Engineer: The target is a bacterial toxin-antitoxin system YwqK family antitoxin, with this sequence: MGAEEFGGDGVHVERHRDGSVRARGPVLDGKPEGYWEWFRLDGTKLRSGHFTDGEPVGEWATYDRQGRLYKTTQR

The starting antibody Fv is: VH: QVQLVQSGAEVKKPGSSVKVSCKASGGSSDFYTTSWVRQAPGQGLEYLGEVSVDFDSTNYNKKFKGRVTITADKSTSTAYMELSSLRSEDTAVYYCARTIYDPSKLGYVSMYWGQGTMVTVSS VL: DVVMTQSPLSLPVTLGQPASISCRSSQSVLDSNGNNYLNWFQQRPGQSPRRLIYKASNRDSGVPDRFSGSGSGTDFTLKISRVEAEDVGVYYCMQDLHMPDTFGQGTKLEIK

Backbone model:
Amino acid sequence: MGAEEFGGDGVHVERHRDGSVRARGPVLDGKPEGYWEWFRLDGTKLRSGHFTDGEPVGEWATYDRQGRLYKTTQR
Amino acid sequence: QVQLVQSGAEVKKPGSSVKVSCKASGGSSDFYTTSWVRQAPGQGLEYLGEVSVDFDSTNYNKKFKGRVTITADKSTSTAYMELSSLRSEDTAVYYCARTIYDPSKLGYVSMYWGQGTMVTVSS
Amino acid sequence: DVVMTQSPLSLPVTLGQPASISCRSSQSVLDSNGNNYLNWFQQRPGQSPRRLIYKASNRDSGVPDRFSGSGSGTDFTLKISRVEAEDVGVYYCMQDLHMPDTFGQGTKLEIK
């Protein structure tokens, strides 16, 4: 059953009410896994970071409306 | 846990405006949405709109045709709902509700409610 | 606007017996990811609403397991396996897929 790993094959997408992408990233065993991104209503990137086994790990970034790194948080 | 405290009851005349506040305390979530719902005496629930500062998102129920303005101040964790051109049928309890995104729980948001604010519109 | 229709509107129940509330939407509330944007709320007398169920079948935190939700698309059901005195109140379904969010009329549950 190795070919049924969700994280590599399953990309989860959440949407704002207008249908634009709000968040996306891999899912493994029903949990967030790997690299995830969040977007504002206008499509600019808000936040990014990694999950392992459903837990946030490593450096997480928050971006301003011009796409510049605003803040980092270690997880 | 998160607690939402709303401003006190208001008695207003037709044609005026009311602004209700909703202040959150507790919690540490980065992303949240504050929604406003009202309930006329003896009636059901009616959605007014919502605001999410982090996502730069606001949504309004078009039934109110711009009479509702929903704003938020992230620094004070306070949301506001202003309803203008008040009519007697706007008499209701106004609730704020906050949904808080937990990035480790896929697709889940926790939900908390304020105590409600009675707004009475009478001549 | 999506119309949410609940049945029954009044539901007297004997303590310890099951209760069932139906909710039908005028449009499907199933999104492209397979999620049903259907929620159930409880409002006890004199209190603010409380979410019981989200995405049709998931119990919110702290909600007893005697509450369960089911259904998909346009037809949904809330069940209480054994009604307790604290369950008295009004129950609302609500959809949040199609703007604006809309609630059902409410079902008043009473102990007889």
């Amino acid at each position: 059953m190795g070919a049924e790993e969700f994280g590599g094959d399953g990309v989860h997408v959440e949407r704002h009410r207008d249908g634009s992408v709000r968040a996306r990233g891999p899912v493994l065993d029903g949990k967030p896994e790997g690299y995830w991104e969040w977007f504002r209503l206008d499509g600019t990137k808000l936040r990014s970071g990694h999950f392992t086994d459903g837990e946030p790990v490593g450096e997480w970034a928050t971006y301003d409306r011009q796409g510049r790194l605003y803040k980092t948080t270690q997880r | 846990q998160v607690q939402l405290v709303q401003s006190g009851a208001e008695v207003k005349k037709p044609g005026s405006s009311v602004k209700v506040s909703c202040k959150a305390s507790g919690g540490s979530s980065d992303f949240y949405t504050t929604s406003w719902v009202r309930q006329a005496p003896g009636q059901g629930l009616e959605y007014l709109g919502e605001v999410s500062v982090d996502f730069d998102s606001t949504n309004y129920n078009k039934k109110f045709k711009g009479r509702v303005t929903i704003t938020a101040d992230k620094s004070t964790s306070t949301a506001y709902m202003e309803l203008s051109s008040l009519r007697s049928e706007d008499t209701a309890v106004y609730y704020c509700a906050r949904t808080i995104y937990d990035p480790s729980k896929l697709g889940y948001v926790s939900m908390y409610w304020g105590q409600g604010t009675m707004v009475t519109v009478s001549s | 606007d999506v119309v949410m229709t609940q049945s029954p509107l009044s539901l007297p129940v004997t303590l310890g017996q099951p209760a069932s509330i139906s909710c039908r939407s005028s449009q499907s509330v199933l999104d492209s990811n397979g999620n049903n944007y259907l929620n159930w709320f409880q409002q006890r007398p004199g209190q603010s609403p409380r979410r019981l169920i989200y995405k049709a079948s998931n119990r919110d935190s702290g909600v007893p397991d005697r509450f369960s939700g089911s259904g998909s698309g346009t037809d949904f059901t809330l069940k209480i396996s054994r009604v307790e005195a604290e369950d008295v109140g009004v129950y609302y379904c609500m959809q949040d897929l199609h703007m604006p969010d809309t609630f059902g009329q409410g079902t008043k549950l009473e102990i007889k």

All structures and binding changes here are computational predictions, not observations.

Numbering each chain sequentially, what comes of VH Phe31 to Leu, Asp54 to Gly, Phe55 to Asp and Ser104 to Asn?

Analyst: Predicted affinity is far lower, so the start remains the incumbent. VH Phe31 and Phe55 originally both rest against target Trp38 and Leu46. Removing both rings plausibly uncovers that hydrophobic patch, but the mutant cannot be placed reliably, and no single mutation can be blamed.

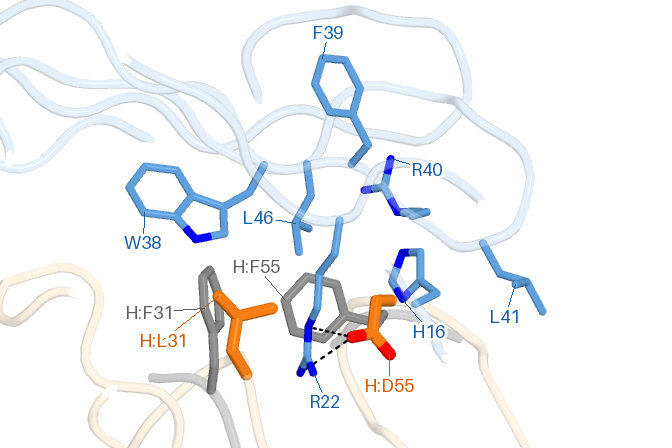
VH Phe55 to Asp and Phe31 to Leu near target Trp38 and Leu46, with old side chains gray, new ones orange and target residues blue. The close-ups each come from a single predicted structure, whose polar contacts are dashed; the text counts only contacts that most of the models share.

Engineer: What about VH Phe31 to Met alone?

Analyst: It outperforms the start in silico and becomes the incumbent. Methionine keeps the contacts with target Trp38 and Arg47 but leaves Leu46, while VH Tyr101 and Gly107 gain contacts with target Glu14. A flexible hydrophobic side chain may let neighboring loops settle better.

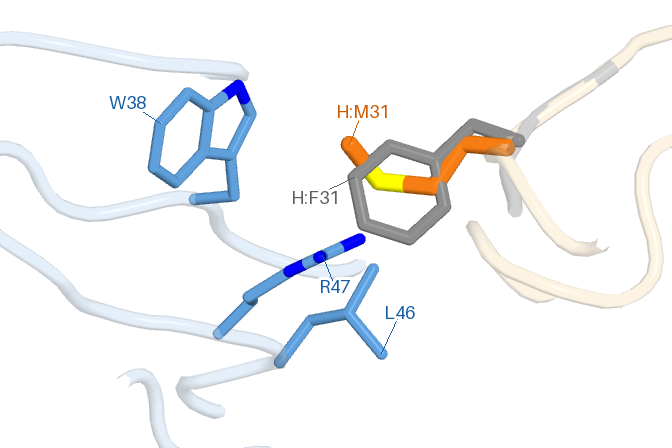
VH Phe31 to Met beside target Trp38, Leu46 and Arg47.

Engineer: And VH Ser104 to Phe?

Analyst: Predicted affinity is about the same, so serine stays. Where serine only grazes the surface, the ring lies against target Pro56, Trp60 and Arg75. However, the VH Gly107 backbone loses its hydrogen bond to target Glu14, perhaps offsetting the added packing.

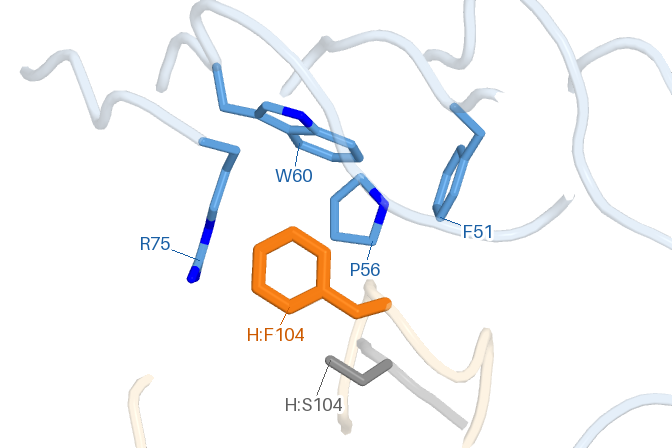
VH Ser104 to Phe near target Pro56, Trp60 and Arg75, with the old binder overlaid on the new pose.

Engineer: How about VH Ser57 to Asn, Leu106 to Tyr and Gly107 to Arg, with VL Met99 to Gly?

Analyst: This mutant underperforms badly in silico and is dropped. The binder shifts, with VH Tyr106 hydrogen-bonding to target Glu14 and VH Arg107 pairing with target Glu5. Leucine's packing against target Val27, Pro32 and Trp36 disappears, while VH 57 loosens from target Leu41 and VL 99 from target Arg17. The new polar contacts apparently cannot compensate.

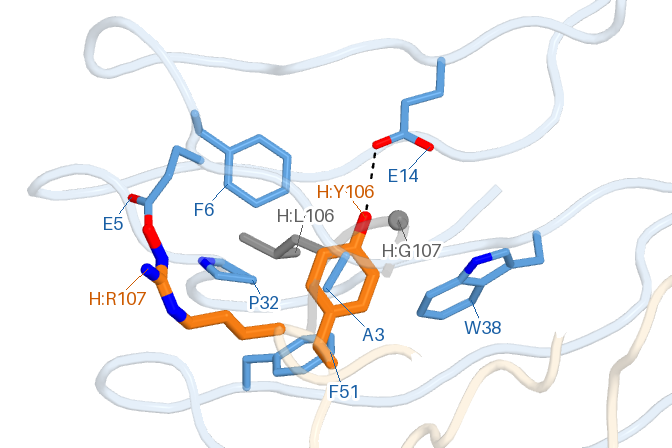
VH Leu106 to Tyr and Gly107 to Arg near target Glu5, Phe6 and Glu14, with the old binder overlaid on the new pose.

Engineer: What happens with VH Phe55 to Glu and Leu106 to Gln, plus VL Gly34 to Leu and Asp96 to Glu?

Analyst: Predicted affinity is much lower, and the incumbent stands. Two hydrophobic residues turn polar: VH Phe55, which covers target Trp38 and Leu46, and VH Leu106, which meets target Trp36. Losing both may be the cause, though no dependable structure emerges to show it.

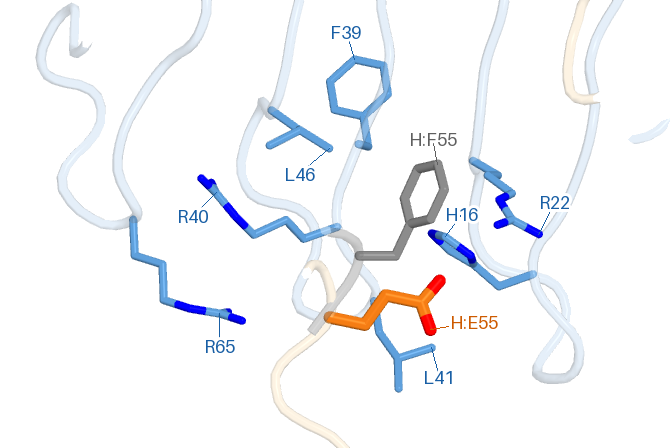
VH Phe55 to Glu near target His16, Arg22 and Leu46.

Engineer: And VL Asn35 to Arg?

Analyst: It performs about equally in silico and is not kept. Asparagine has no stable contact, and arginine merely brushes target Phe6, apparently finding no partner for its charge.

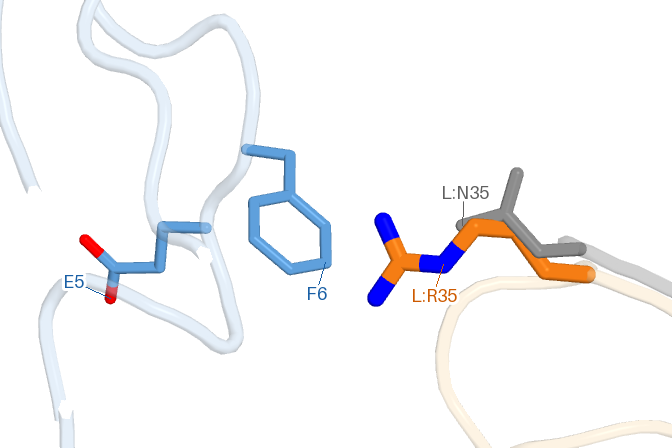
VL Asn35 to Arg near target Glu5 and Phe6.

Engineer: What of VH Phe55 to Val with VL Asn33 to Tyr, Gly34 to Ile and His98 to Gln?

Analyst: The mutant is discarded, with far lower predicted affinity. Valine touches target Arg40 and Leu41, giving up the ring's contacts with His16, Arg22, Trp38 and Leu46 and the backbone hydrogen bond to Leu41. It may be too short for this site, although the VL mutations could also contribute.

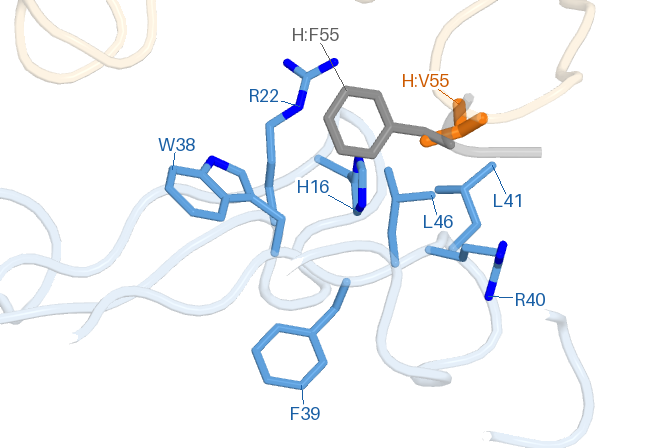
VH Phe55 to Val among target His16, Arg22, Trp38 and Leu41.

Engineer: How do VH Ser57 to Thr and Met111 to Ser fare with VL Tyr37 to Leu and Asp96 to Glu?

Analyst: Together they outperform the incumbent in silico, and all are carried forward. Threonine, like serine, sits against target Leu41, and the other three make little or no contact. The binder repositions, adding a salt bridge from VH Asp30 to target Arg47 and packing from VH Met31 to target Leu46. VH Asp56 also moves away from the like charge of target Asp42. The benefit may be indirect, and no one mutation can claim it.

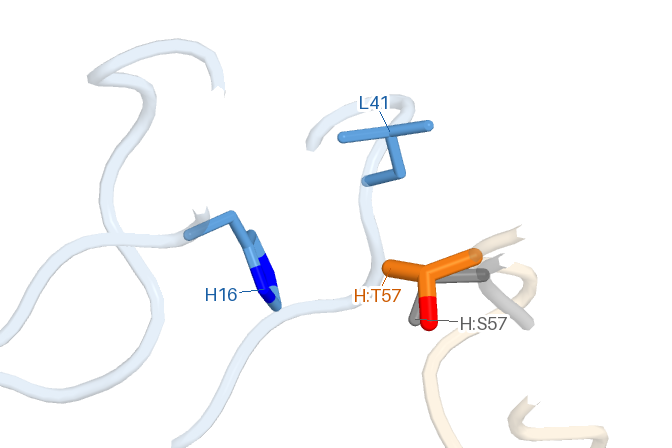
VH Ser57 to Thr beside target His16 and Leu41.

Engineer: What about VH Thr57 to Phe, Tyr101 to Thr and Tyr108 to Glu, with VL Tyr54 to Val?

Analyst: That combination underperforms by a wide margin in silico, so nothing is kept. VH Tyr101 both packs against and hydrogen-bonds to target Trp38, whereas threonine only skims Arg22 in a shifted complex. That loss is the likeliest cause, since VH Phe57 still meets target Leu41 and the other two positions have little contact to lose.

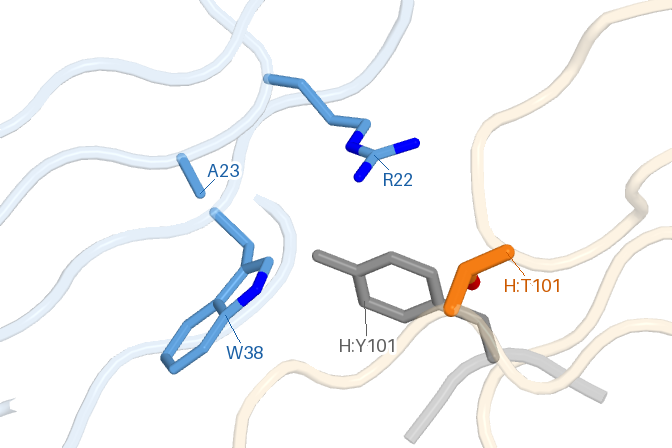
VH Tyr101 to Thr near target Arg22, Ala23 and Trp38.

Engineer: And VH Pro103 to Ile with three reversions, VH Met31 to Phe, VL Leu37 to Tyr and VL Glu96 to Asp?

Analyst: Predicted affinity is lower, leaving the incumbent in place. Isoleucine retains proline's contacts with target Trp38 and Arg47 and adds Trp60, while the reverted positions show no change in partners. The contacts do not explain the decline.

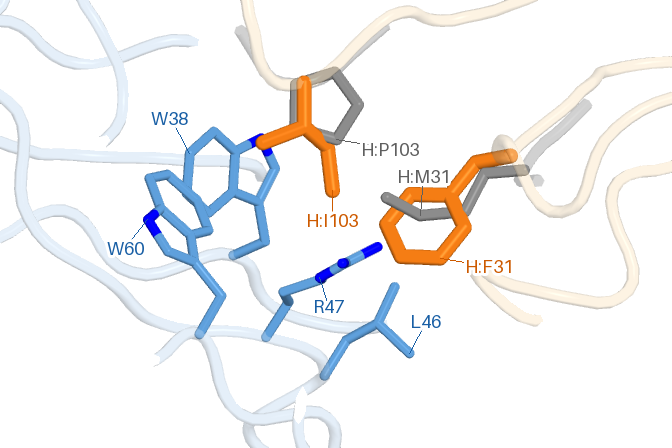
VH Pro103 to Ile and Met31 to Phe near target Trp38, Leu46, Arg47 and Trp60.

Engineer: What does VH Tyr108 to Phe do?

Analyst: It leaves predicted affinity essentially unchanged, so tyrosine stays. Either ring just grazes target Arg22, suggesting the hydroxyl contributes little.

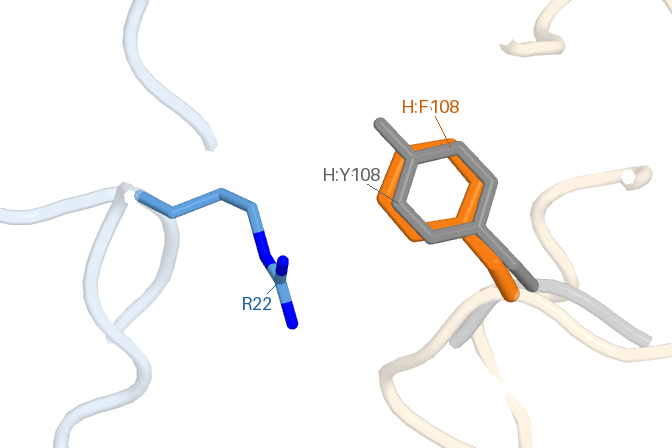
VH Tyr108 to Phe beside target Arg22.

Engineer: Suppose it comes with VH Ser29 to Arg, VH Phe55 to Glu and VL Asn58 to Asp?

Analyst: The mutant roughly ties in silico and is not adopted. The binder shifts, and VH Glu55 loses the ring's packing against target Trp38 and Leu46. Yet it keeps the contact with target His16 and the backbone hydrogen bond to Leu41, and forms a salt bridge with Arg22. Charge pairing may replace hydrophobic contact here, where VH Leu106 is intact, unlike in the earlier Glu55 mutant.

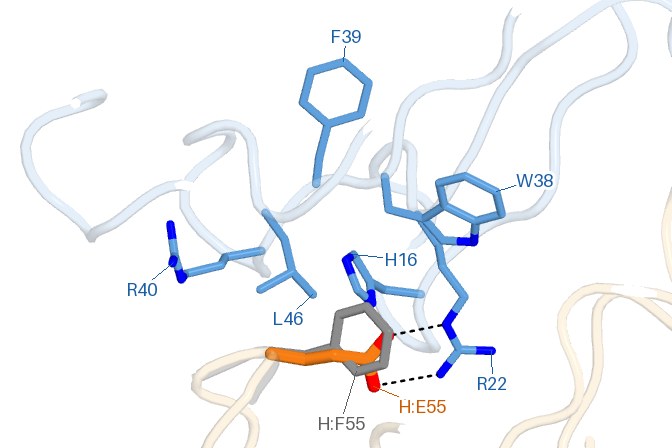
VH Phe55 to Glu among target His16, Arg22, Trp38 and Leu46.

Engineer: How about VH Ser52 to Asn and Tyr108 to Phe, with VL Leu30 to Val and Glu96 to Asp?

Analyst: Predicted affinity is higher, making this the incumbent. VL Asp96 forms a backbone hydrogen bond with target Arg17, which glutamate hardly reaches. VH 52 and VL 30 have no lasting contact, and VH Phe108 still only grazes target Arg22. The new bond may help, but the same reversion appears without it in a losing mutant, so context probably matters.

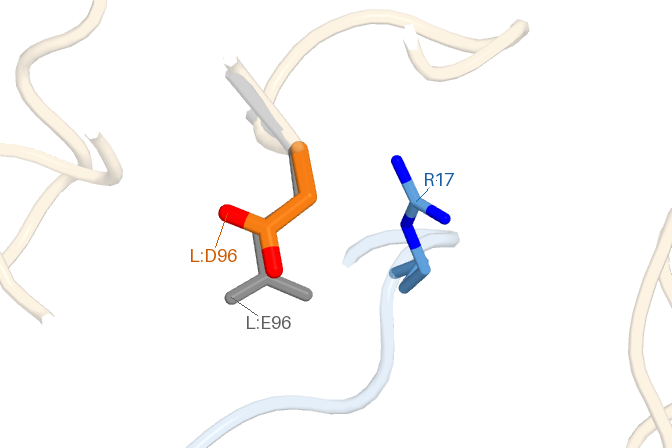
VL Glu96 to Asp beside target Arg17.

Engineer: And VH Thr99 to Leu?

Analyst: There is no appreciable change in predicted affinity, and threonine stays. Neither residue steadily touches the target. VH Leu106 loses contact with target Pro32, apparently at little cost.

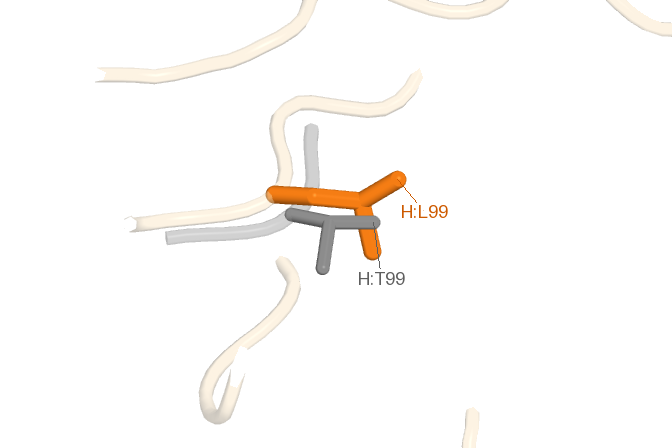
VH Thr99 to Leu, with no target residue close enough to draw.

Engineer: What about VL Met99 to Ser?

Analyst: It comes out about level in silico, so methionine remains. Serine gives up the packing against target Arg17, but VH Asn59 gains contact with that arginine and may compensate.

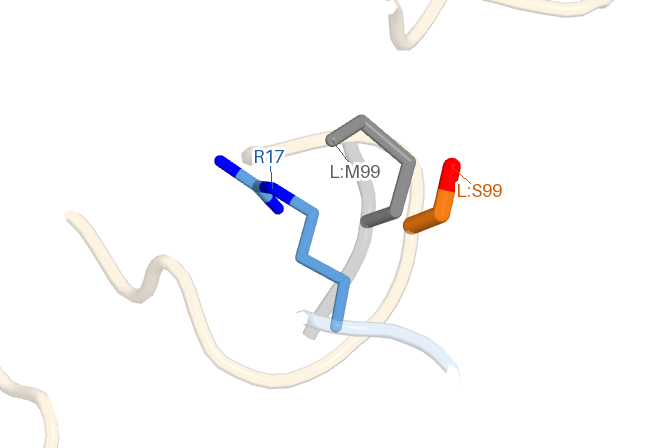
VL Met99 to Ser near target Arg17.

Engineer: Which design is best overall?

Analyst: The incumbent, whose predicted affinity is far higher than the start's. It carries VH Met31, Asn52, Thr57, Phe108 and Ser111, with VL Val30 and Leu37: VH: QVQLVQSGAEVKKPGSSVKVSCKASGGSSDMYTTSWVRQAPGQGLEYLGEVNVDFDTTNYNKKFKGRVTITADKSTSTAYMELSSLRSEDTAVYYCARTIYDPSKLGFVSSYWGQGTMVTVSS VL: DVVMTQSPLSLPVTLGQPASISCRSSQSVVDSNGNNLLNWFQQRPGQSPRRLIYKASNRDSGVPDRFSGSGSGTDFTLKISRVEAEDVGVYYCMQDLHMPDTFGQGTKLEIK

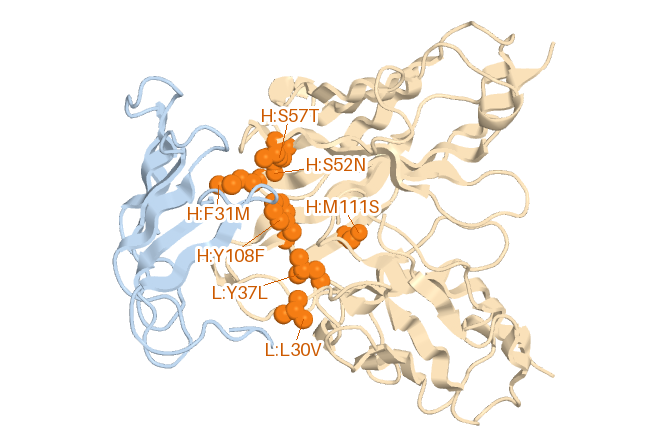
The final complex, with the target pale blue, the binder pale orange and side chains that differ from the start as orange spheres.

Engineer: What does this target want from a binder?

Analyst: The predictions favor hydrophobic cover around target Trp38 and Leu46: flexible methionine at VH 31, phenylalanine at 55, a hydrogen-bonding tyrosine at 101, proline at 103 and leucine at 106. Target Leu41 takes a backbone hydrogen bond from VH 55 and packing from the small VH Thr57.

They also favor acidic partners for arginines. VH Glu50 and VL Asp101 pair with target Arg17, and VH Asp56 with target Arg65, though no mutant tests those three. VL Asp96 adds its backbone hydrogen bond at target Arg17.

The predictions argue against shrinking VH Tyr101, stripping several hydrophobic contacts together, or replacing VH Phe55 without compensation such as a salt bridge to target Arg22, all inferred from combined mutations. Extra contact alone, as at VH 104, need not raise predicted affinity.